# Reading side-chain swaps in a minibinder for a VapC family toxin

Target, a type II toxin-antitoxin system VapC family toxin from a Chloroflexota bacterium: MKRVVLDATGLISWFGPGGGRNRLRTEYEQGLLTVVAHRQLTESVLATLAASGTWERDRLIRVASELDRLDFELHEPPIAEVAGWIARGLTADQARSAALASSMDLSLVTADPDVLSQAGTVAGSS

Starting minibinder, 79 residues: MSDLKEVIEYLLALIKKSDEEDEASLKADLLIVKIMIADALVAEDNEEEYNEFVKEVRKKKKKDILKALLAFLEKFRKR

Predicted starting complex, target first:
């Protein structure tokens, strides 16, 4: 069973235009891979979407319901590694996701171009 | 491709709405649209070209970045 770490930006792409055709989401829904994530991922996704002027309350409620149904493998990353990534300029979500991927020797899937440019050696993108 | 068309339509709506938004909302909208573009272009194997483009336009005002992203995506629609 393939296992990958997904950060908030990677998960957000599942709910945008074309998200139903997202390759990782399709593999997850088919049972072909397990998504590994830090425990604050859902909060990070909702906070990001809520900050947008484009996402209305009804849409956010539907996303929250879908996030509640996800069966991700949840872990806490080592705090020293999280701190290292924050020092490199990643947000808390990005740093937790990168630290989790590094500590578990898994690829990080992200859709944030800034994360890919800073963490490319760890991210092992899509 | 239909994914790229849907992202372009989302971006056009965002550009129209951007004149009515405060800076914090515009920052969040910009992040979200950049995420959606990256996802669509990974499916097209154009992620590397997109990442270099984003680095080039970071200095622009957020509204100008939205228009630059639209112009960038229009190139792919015409391919």
């Amino acid at each position: 069973m393939k296992r990958v770490v997904l950060d908030a930006t990677g998960l957000i792409s599942w709910f945008g235009p074309g998200g139903g055709r997202n390759r990782l989401r399709t593999e997850y829904e088919q049972g072909l891979l397990t998504v590994v994530a830090h425990r604050q991922l859902t909060e990070s996704v909702l906070a990001t979407l809520a900050a947008s002027g484009t996402w209305e309350r009804d849409r956010l409620i539907r996303v929250a319901s879908e996030l509640d149904r996800l069966d991700f493998e949840l872990h806490e990353p080592p705090i020293a590694e999280v701190a290292g990534w924050i020092a490199r300029g990643l947000t808390a979500d990005q740093a937790r996701s990168a630290a989790l991927a590094s500590s578990m020797d898994l690829s990080l899937v992200t859709a944030d171009p800034d994360v890919l440019s800073q963490a490319g050696t760890v991210a092992g993108s899509s | 491709m239909s994914d790229l068309k849907e992202v372009i339509e989302y971006l056009l709506a965002l550009i129209k709405k951007s004149d009515e938004e405060d800076e914090a909302s515009l920052k969040a909208d910009l992040l979200i649209v950049k995420i959606m573009i990256a996802d669509a272009l990974v499916a097209e194997d154009n992620e590397e070209e997109y990442n270099e483009f984003v680095k080039e336009v970071r200095k622009k005002k957020k509204k100008d970045i939205l228009k630059a992203l639209l112009a960038f995506l229009e190139k792919f629609r015409k391919r």

The site combines target helix residues, including Thr9, Ile12, Ser13 and Leu49, with loops around Pro17, Gly53 and Ala111. The binder starts with helices 1 and 2 against this surface. All structures and binding outcomes here are modelled predictions, and none is measured.

Each mutant carries two swaps in the binder and is compared with the parent sequence, the best design up to that point.

## Glu6Val and Leu14Gly

In helix 1, Glu6 rests on target Pro17, hydrogen-bonds to the Gly18 backbone and forms a salt bridge with Arg21. Leu14 grazes target Thr54. What happens with valine and glycine here?

Result: The pair is predicted to be damaging, and no reliable binding pose emerges. Valine cannot make glutamate's polar bonds, and glycine tends to loosen helices, so either could be responsible.

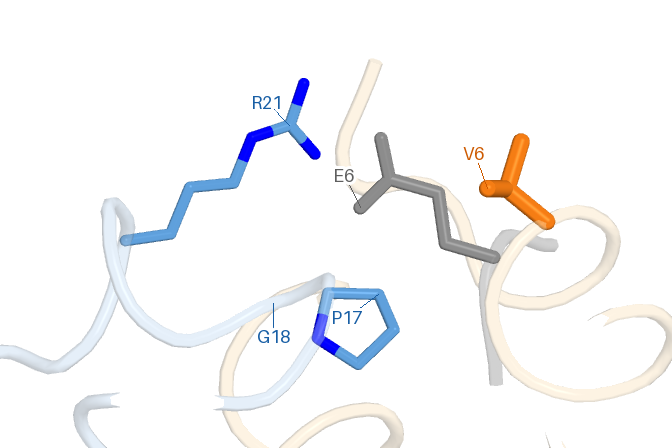
Glu6Val near target Pro17, Gly18 and Arg21, with the old side chain gray, the new one orange and target residues blue. Dashes in these pictures mark polar contacts in a single prediction; some don't hold up in repeat predictions, and the text doesn't count them.

## Met36Tyr and Asn51Val

Met36 in helix 2 lies against target Gly16 and Pro17, while Asn51 in helix 3 hardly reaches target Pro113. How do an aromatic ring and a branched nonpolar group fare?

Result: This mutant is predicted to be highly advantageous and becomes the parent sequence. Tyr36 keeps methionine's contacts, and Val51 settles on target Pro113. Binder Val7 now meets target Pro17, and binder Lys34 gains target Pro113 and a salt bridge with Asp114. Better nonpolar cover of both prolines may explain the gain, though neither swap is tested alone.

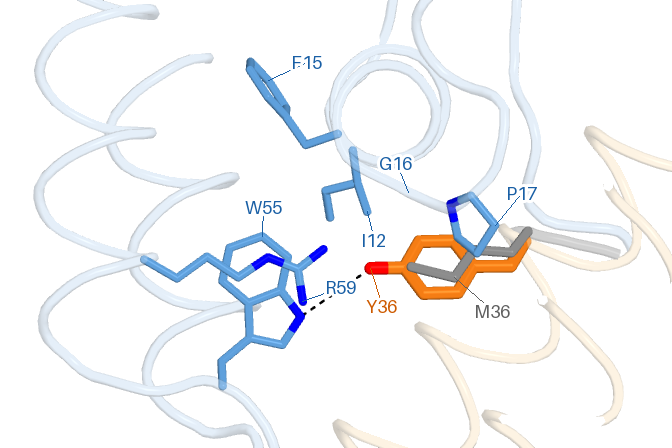
Met36Tyr beside target Gly16, Pro17 and Trp55.

## Ser25Gln and Ala28Thr

In helix 2, Ser25 hydrogen-bonds to the backbone of target Ala51, and Ala28 sits against that same residue. What follows when both grow?

Result: The swaps are predicted to be severely damaging, leaving no dependable pose. Threonine's branch may crowd a close fit, but the two effects cannot be separated.

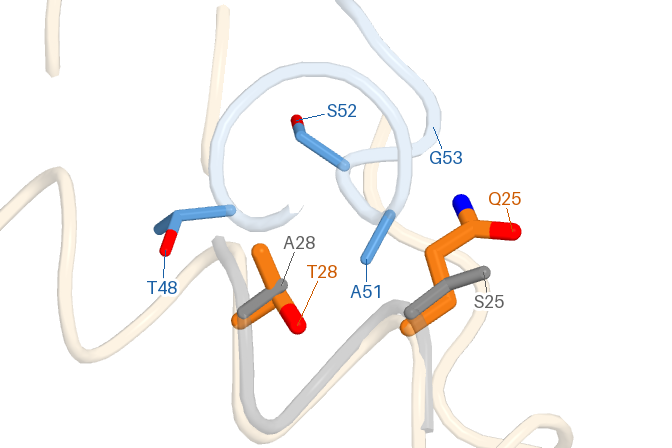
Ala28Thr and Ser25Gln near target Ala51, Ser52 and Gly53.

## Ser25Gln and Asp39Phe

Ser25 bonds to the target's Ala51 backbone. Farther along helix 2, Asp39 touches target Ser13 and hydrogen-bonds to Asn22. How does glutamine fare alongside phenylalanine?

Result: The combination is predicted to be highly damaging. Gln25 only skims the target, and Phe39 touches target Ser13 and Asn22 without a hydrogen bond. Binder Tyr50 gains target Leu116, but binder Val51 leaves target Pro113. A nonpolar ring probably suits the polar serine and asparagine poorly.

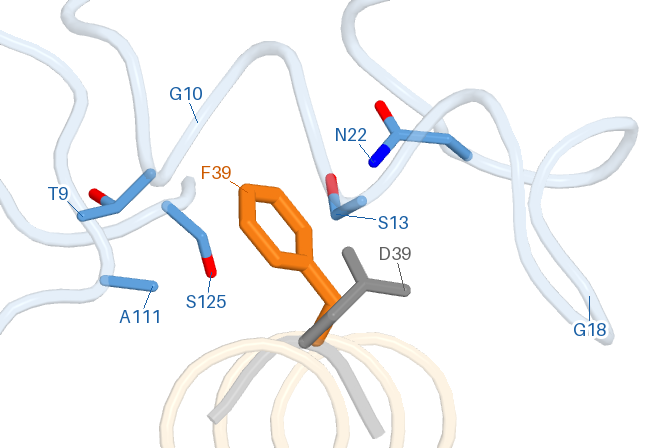
Asp39Phe near target Ser13 and Asn22.

## Ser25Gly and Lys34Tyr

Ser25 holds its backbone bond to target Ala51, while Lys34 in helix 2 lies on target Pro113 and pairs with Asp114. What do glycine and tyrosine do in their places?

Result: Here the change is predicted to be strongly damaging. Gly25 loses the bond, and Tyr34 keeps the proline contact but has no charge for the salt bridge. Binder Glu47 gains a hydrogen bond to target Ser125, while binder Tyr50 and Val51 come off target Pro113. Weaker hold on that loop is a plausible cause.

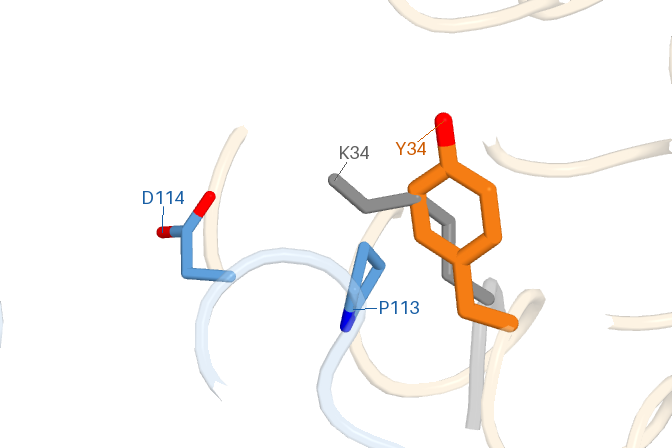
Lys34Tyr beside target Pro113 and Asp114.

## Glu6Met and Leu14Phe

In this parent sequence, Glu6 leans on target Pro17 and Leu14 brushes target Thr54. How does helix 1 respond to methionine and phenylalanine?

Result: The mutant is predicted to be very damaging. Both new residues touch what the old ones did, although binder Lys34 slips off target Pro113. The contacts do little to explain so large a drop.

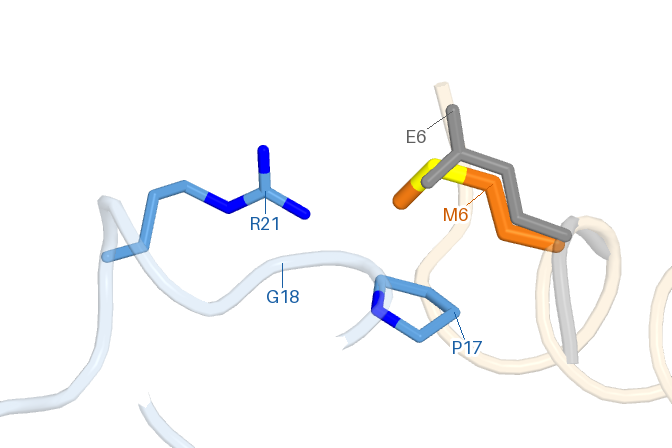
Glu6Met near target Pro17, Gly18 and Arg21.

## Ser25Gln and Arg77Leu

Ser25 bonds to the target's Ala51 backbone, whereas Arg77 in helix 4 has no lasting target contact. What comes of this pairing?

Result: It is predicted to be advantageous, and both swaps join the parent sequence. Gln25 lies against target Gly53, and Leu77 stays off the interface. Binder Lys17 gains packing on target Gly53 and Thr54, while binder Glu6 leaves target Pro17. A closer fit around Gly53 may help, though an indirect effect of Leu77 is possible. The earlier Ser25Gln mutants now look more likely to have suffered from their partner swaps.

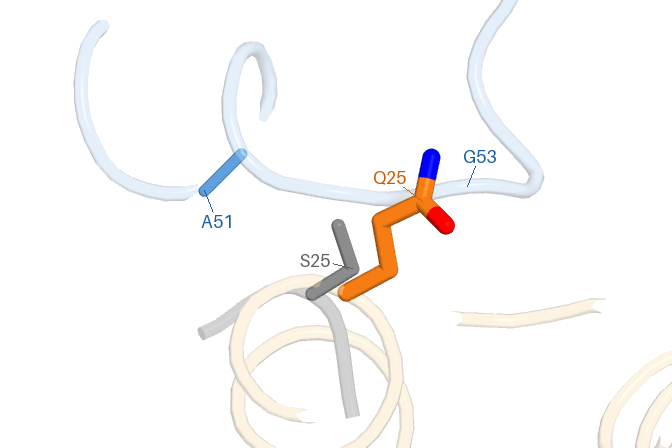
Ser25Gln beside target Ala51 and Gly53.

## Ala28Thr and Asp39Phe

Ala28 nestles against target Ala51, and Asp39 meets target Ser13 and bonds to Asn22. What happens when both are enlarged in the updated parent sequence?

Result: Together they are predicted to be severely damaging, and the complex has no trustworthy pose. Crowding at position 28 and a lost hydrogen bond at 39 are both candidates.

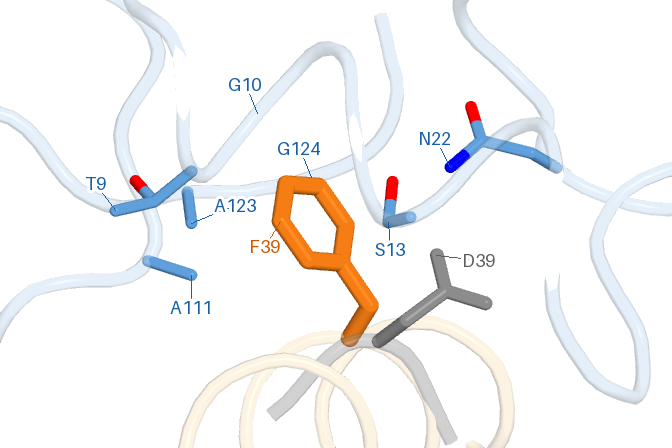
Asp39Phe near target Thr9, Ser13 and Asn22.

## Asp29His and Tyr36Lys

Asp29 in helix 2 touches and hydrogen-bonds to target Ser52 and Thr54, and also bonds to the Gly53 backbone. Tyr36 covers target Gly16 and Pro17 and bonds to Trp55. How do histidine and lysine compare?

Result: They are predicted to be highly damaging. His29 still touches the loop but bonds only to the target's Ser52 backbone. Lys36 retains target Pro17 and bonds to the backbones of Ser13, Phe15 and Pro17, while helix 1 loses several contacts. The new bonds apparently cannot replace the aspartate's network and the tyrosine's ring.

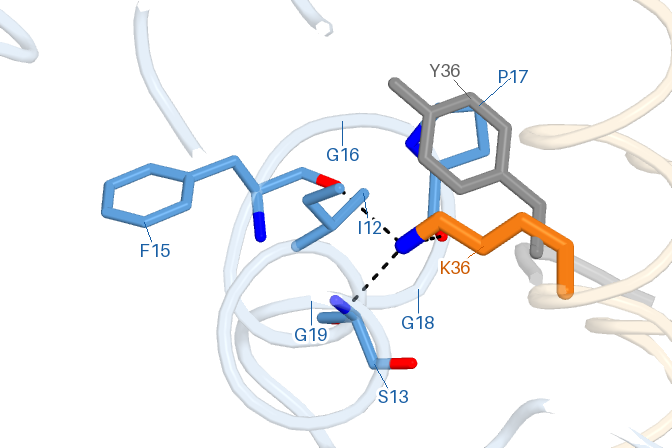
Tyr36Lys near target Ser13, Phe15, Gly16 and Pro17.

## Asp29Glu and Lys55Arg

Asp29 bonds to target Ser52, Gly53 and Thr54, and Lys55 in helix 3 rests on target Ser117. What do two swaps that conserve charge achieve?

Result: The pair is predicted to be strongly damaging. Glu29 still bonds to all three residues, but reaches target Thr54 through its backbone and stops packing on it. Arg55 scarcely touches target Ser117. Binder Lys17 and Gln25 lose their packing on the Gly53 loop, suggesting that glutamate's extra carbon upsets the spacing.

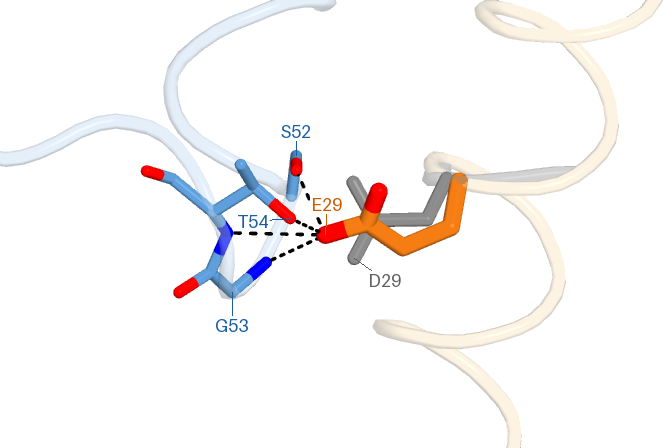
Asp29Glu beside target Ser52, Gly53 and Thr54.

## Asp39Phe and Ala43Leu

Asp39 engages target Ser13 and Asn22, while Ala43, a turn along helix 2, makes no consistent contact. What does added nonpolar bulk do here?

Result: This mutant is predicted to be very damaging, with no credible pose. Phe39 is the likelier culprit given its earlier appearances, but Leu43 is not cleared.

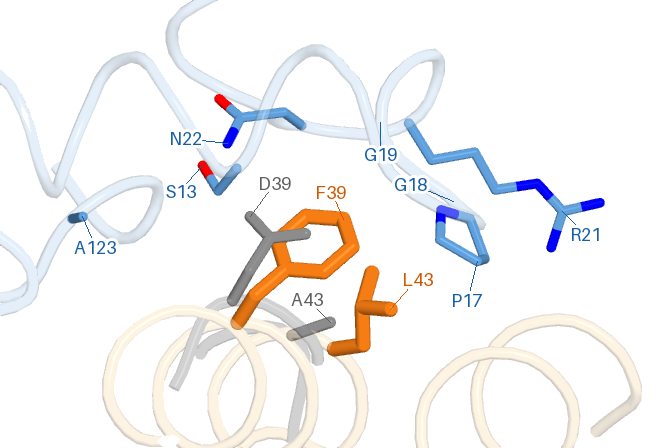
Asp39Phe and Ala43Leu near target Ser13, Arg21 and Asn22.

## Val7Thr and Tyr10Val

In helix 1, Val7 presses on target Pro17, and Tyr10 both touches and hydrogen-bonds to target Thr54. How do threonine and valine perform?

Result: These swaps are predicted to be highly damaging, and the binder shifts position. Thr7 only grazes target Pro17, and Val10 has no stable contact. Binder Glu6 and Lys17 lose their bonds to the target backbone, despite small gains on helix 2. Valine is probably too short to stand in for tyrosine, and threonine may suit the proline less well.

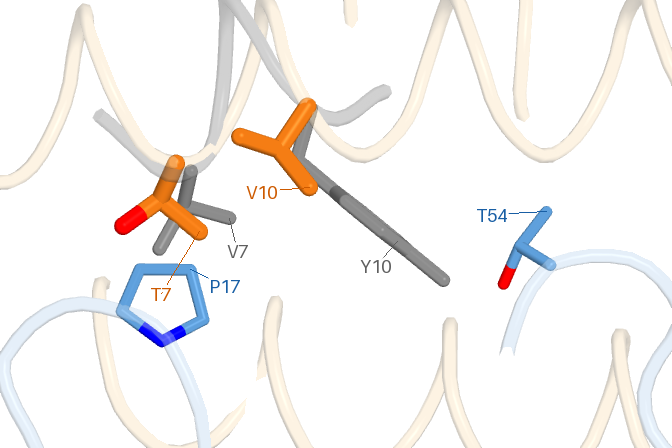
Tyr10Val and Val7Thr near target Pro17 and Thr54.

## Asp39Phe and Leu66Ile

Asp39 sits on target Ser13 and bonds to Asn22. Leu66 in helix 4 makes no regular target contact. What happens with this partner for phenylalanine?

Result: The pair is predicted to be severely damaging and yields no reliable pose. Phe39 has now fared badly with four different partners, which implicates it even without a solo test.

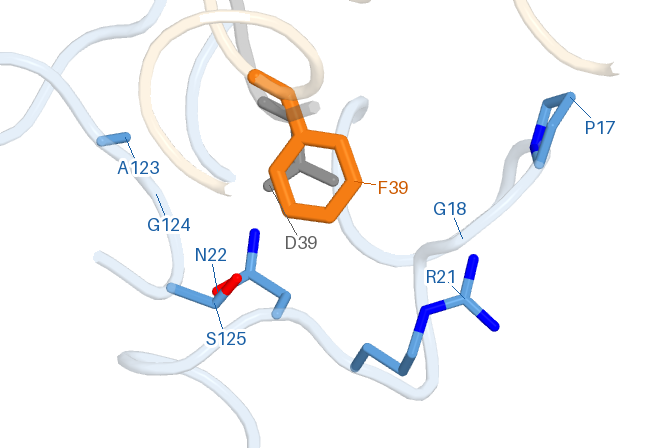
Asp39Phe near target Gly18, Arg21 and Asn22.

## Val7Ala and Asp39Gln

Val7 contacts target Pro17, and Asp39 contacts target Ser13 and Asn22. What follows from shrinking the first and making the second longer and neutral?

Result: The changes are predicted to be damaging. Ala7 hardly reaches target Pro17. Gln39 keeps aspartate's contacts and adds target Gly18 and Gly19, but binder Glu6 loses its bond to Gly18 and binder Ala38 leaves target Ala111. Keeping the Asn22 bond may explain why the loss is smaller than with Phe39.

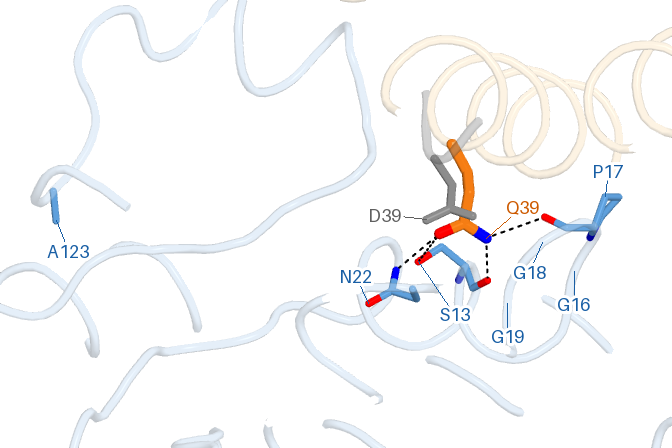
Asp39Gln beside target Ser13, Gly18, Gly19 and Asn22.

## Gln25Glu and Lys34Met

Gln25 lies on target Gly53, and Lys34 touches target Pro113 while pairing with Asp114. What is the effect of adding a negative charge and removing a positive one?

Result: The mutant is predicted to be damaging. Glu25 only brushes the target, and Met34 keeps the proline but loses the salt bridge. Binder Tyr50 moves from target Pro113 to Ala111 and Leu116. As with Tyr34, nonpolar contact seems not to compensate for the missing charge, although Glu25 may contribute.

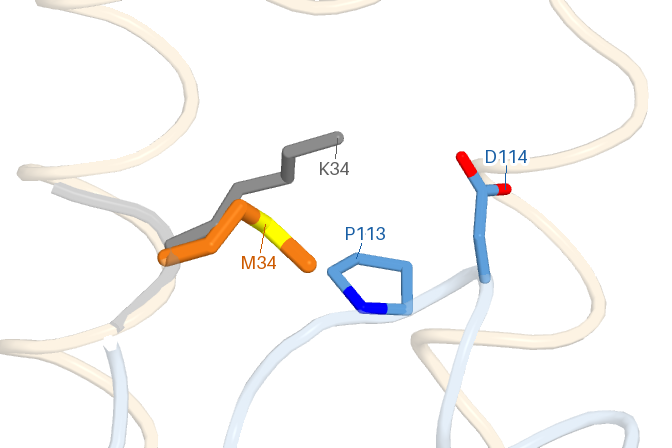
Lys34Met beside target Pro113 and Asp114.

## Lys17Gln and Glu21Gln

Lys17 in helix 1 lies along target Gly53 and Thr54 and bonds to the Gly53 backbone. Glu21, in the following binder loop, skims both. How do two neutral amides fare?

Result: They are predicted to be damaging. Gln17 loses the bond and just grazes target Thr54, while Gln21 remains peripheral. Binder Asp29 stops packing on target Thr54, and binder Tyr36 loses its bond to target Trp55. Lysine's reach may help hold this loop against the binder.

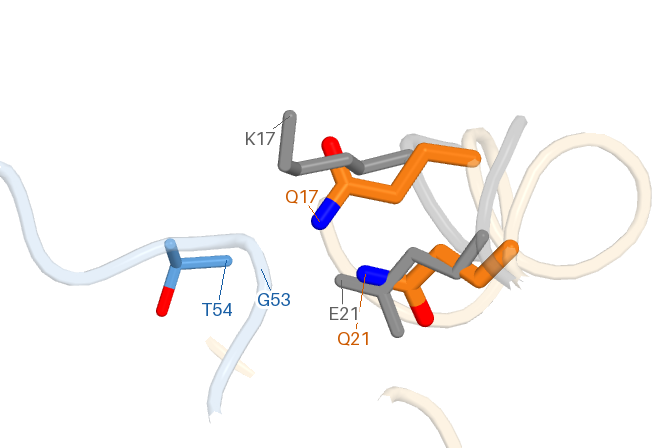
Lys17Gln and Glu21Gln near target Gly53 and Thr54.

## The design with Ser25Gln, Met36Tyr, Asn51Val and Arg77Leu

The best design overall carries these four swaps. It has a confidently modelled interface and is predicted to bind far better than the start.

Its sequence: MSDLKEVIEYLLALIKKSDEEDEAQLKADLLIVKIYIADALVAEDNEEEYVEFVKEVRKKKKKDILKALLAFLEKFLKR

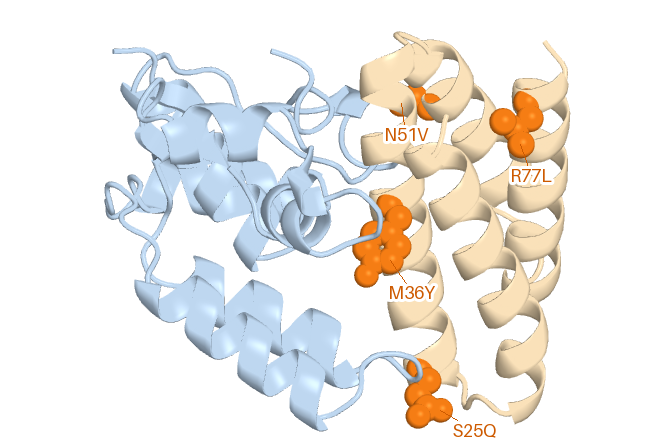
The whole final complex, with the target pale blue, the binder pale orange and side chains that differ from the start as orange spheres.

## What this target wants from a binder

The predictions favor nonpolar cover on both target prolines. Binder Val7 and Tyr36 meet Pro17, with the tyrosine also bonding to target Trp55. Binder Tyr50, Val51 and Val54 gather on Pro113. Binder Ile32 on target Leu49, and Ile35 on target Thr9, Ile12, Ser13 and Ala111, add further packing, though neither is varied.

Around this packing, the predictions favor polar groups of particular lengths. The target's Ser52 to Thr54 loop takes a short aspartate at binder position 29, supported by Tyr10, Lys17 and Gln25. Binder Asp39 bonds to target Asn22, Lys34 pairs with target Asp114, and Asp3 and Glu6 pair with target Arg21.

Since every swap comes with a partner, the warnings are inferences. The clearest is against phenylalanine at binder position 39. The predictions also discourage enlarging Ala28 or Asp29, shortening Val7 or Tyr10, and removing the charge from Glu6, Lys17 or Lys34.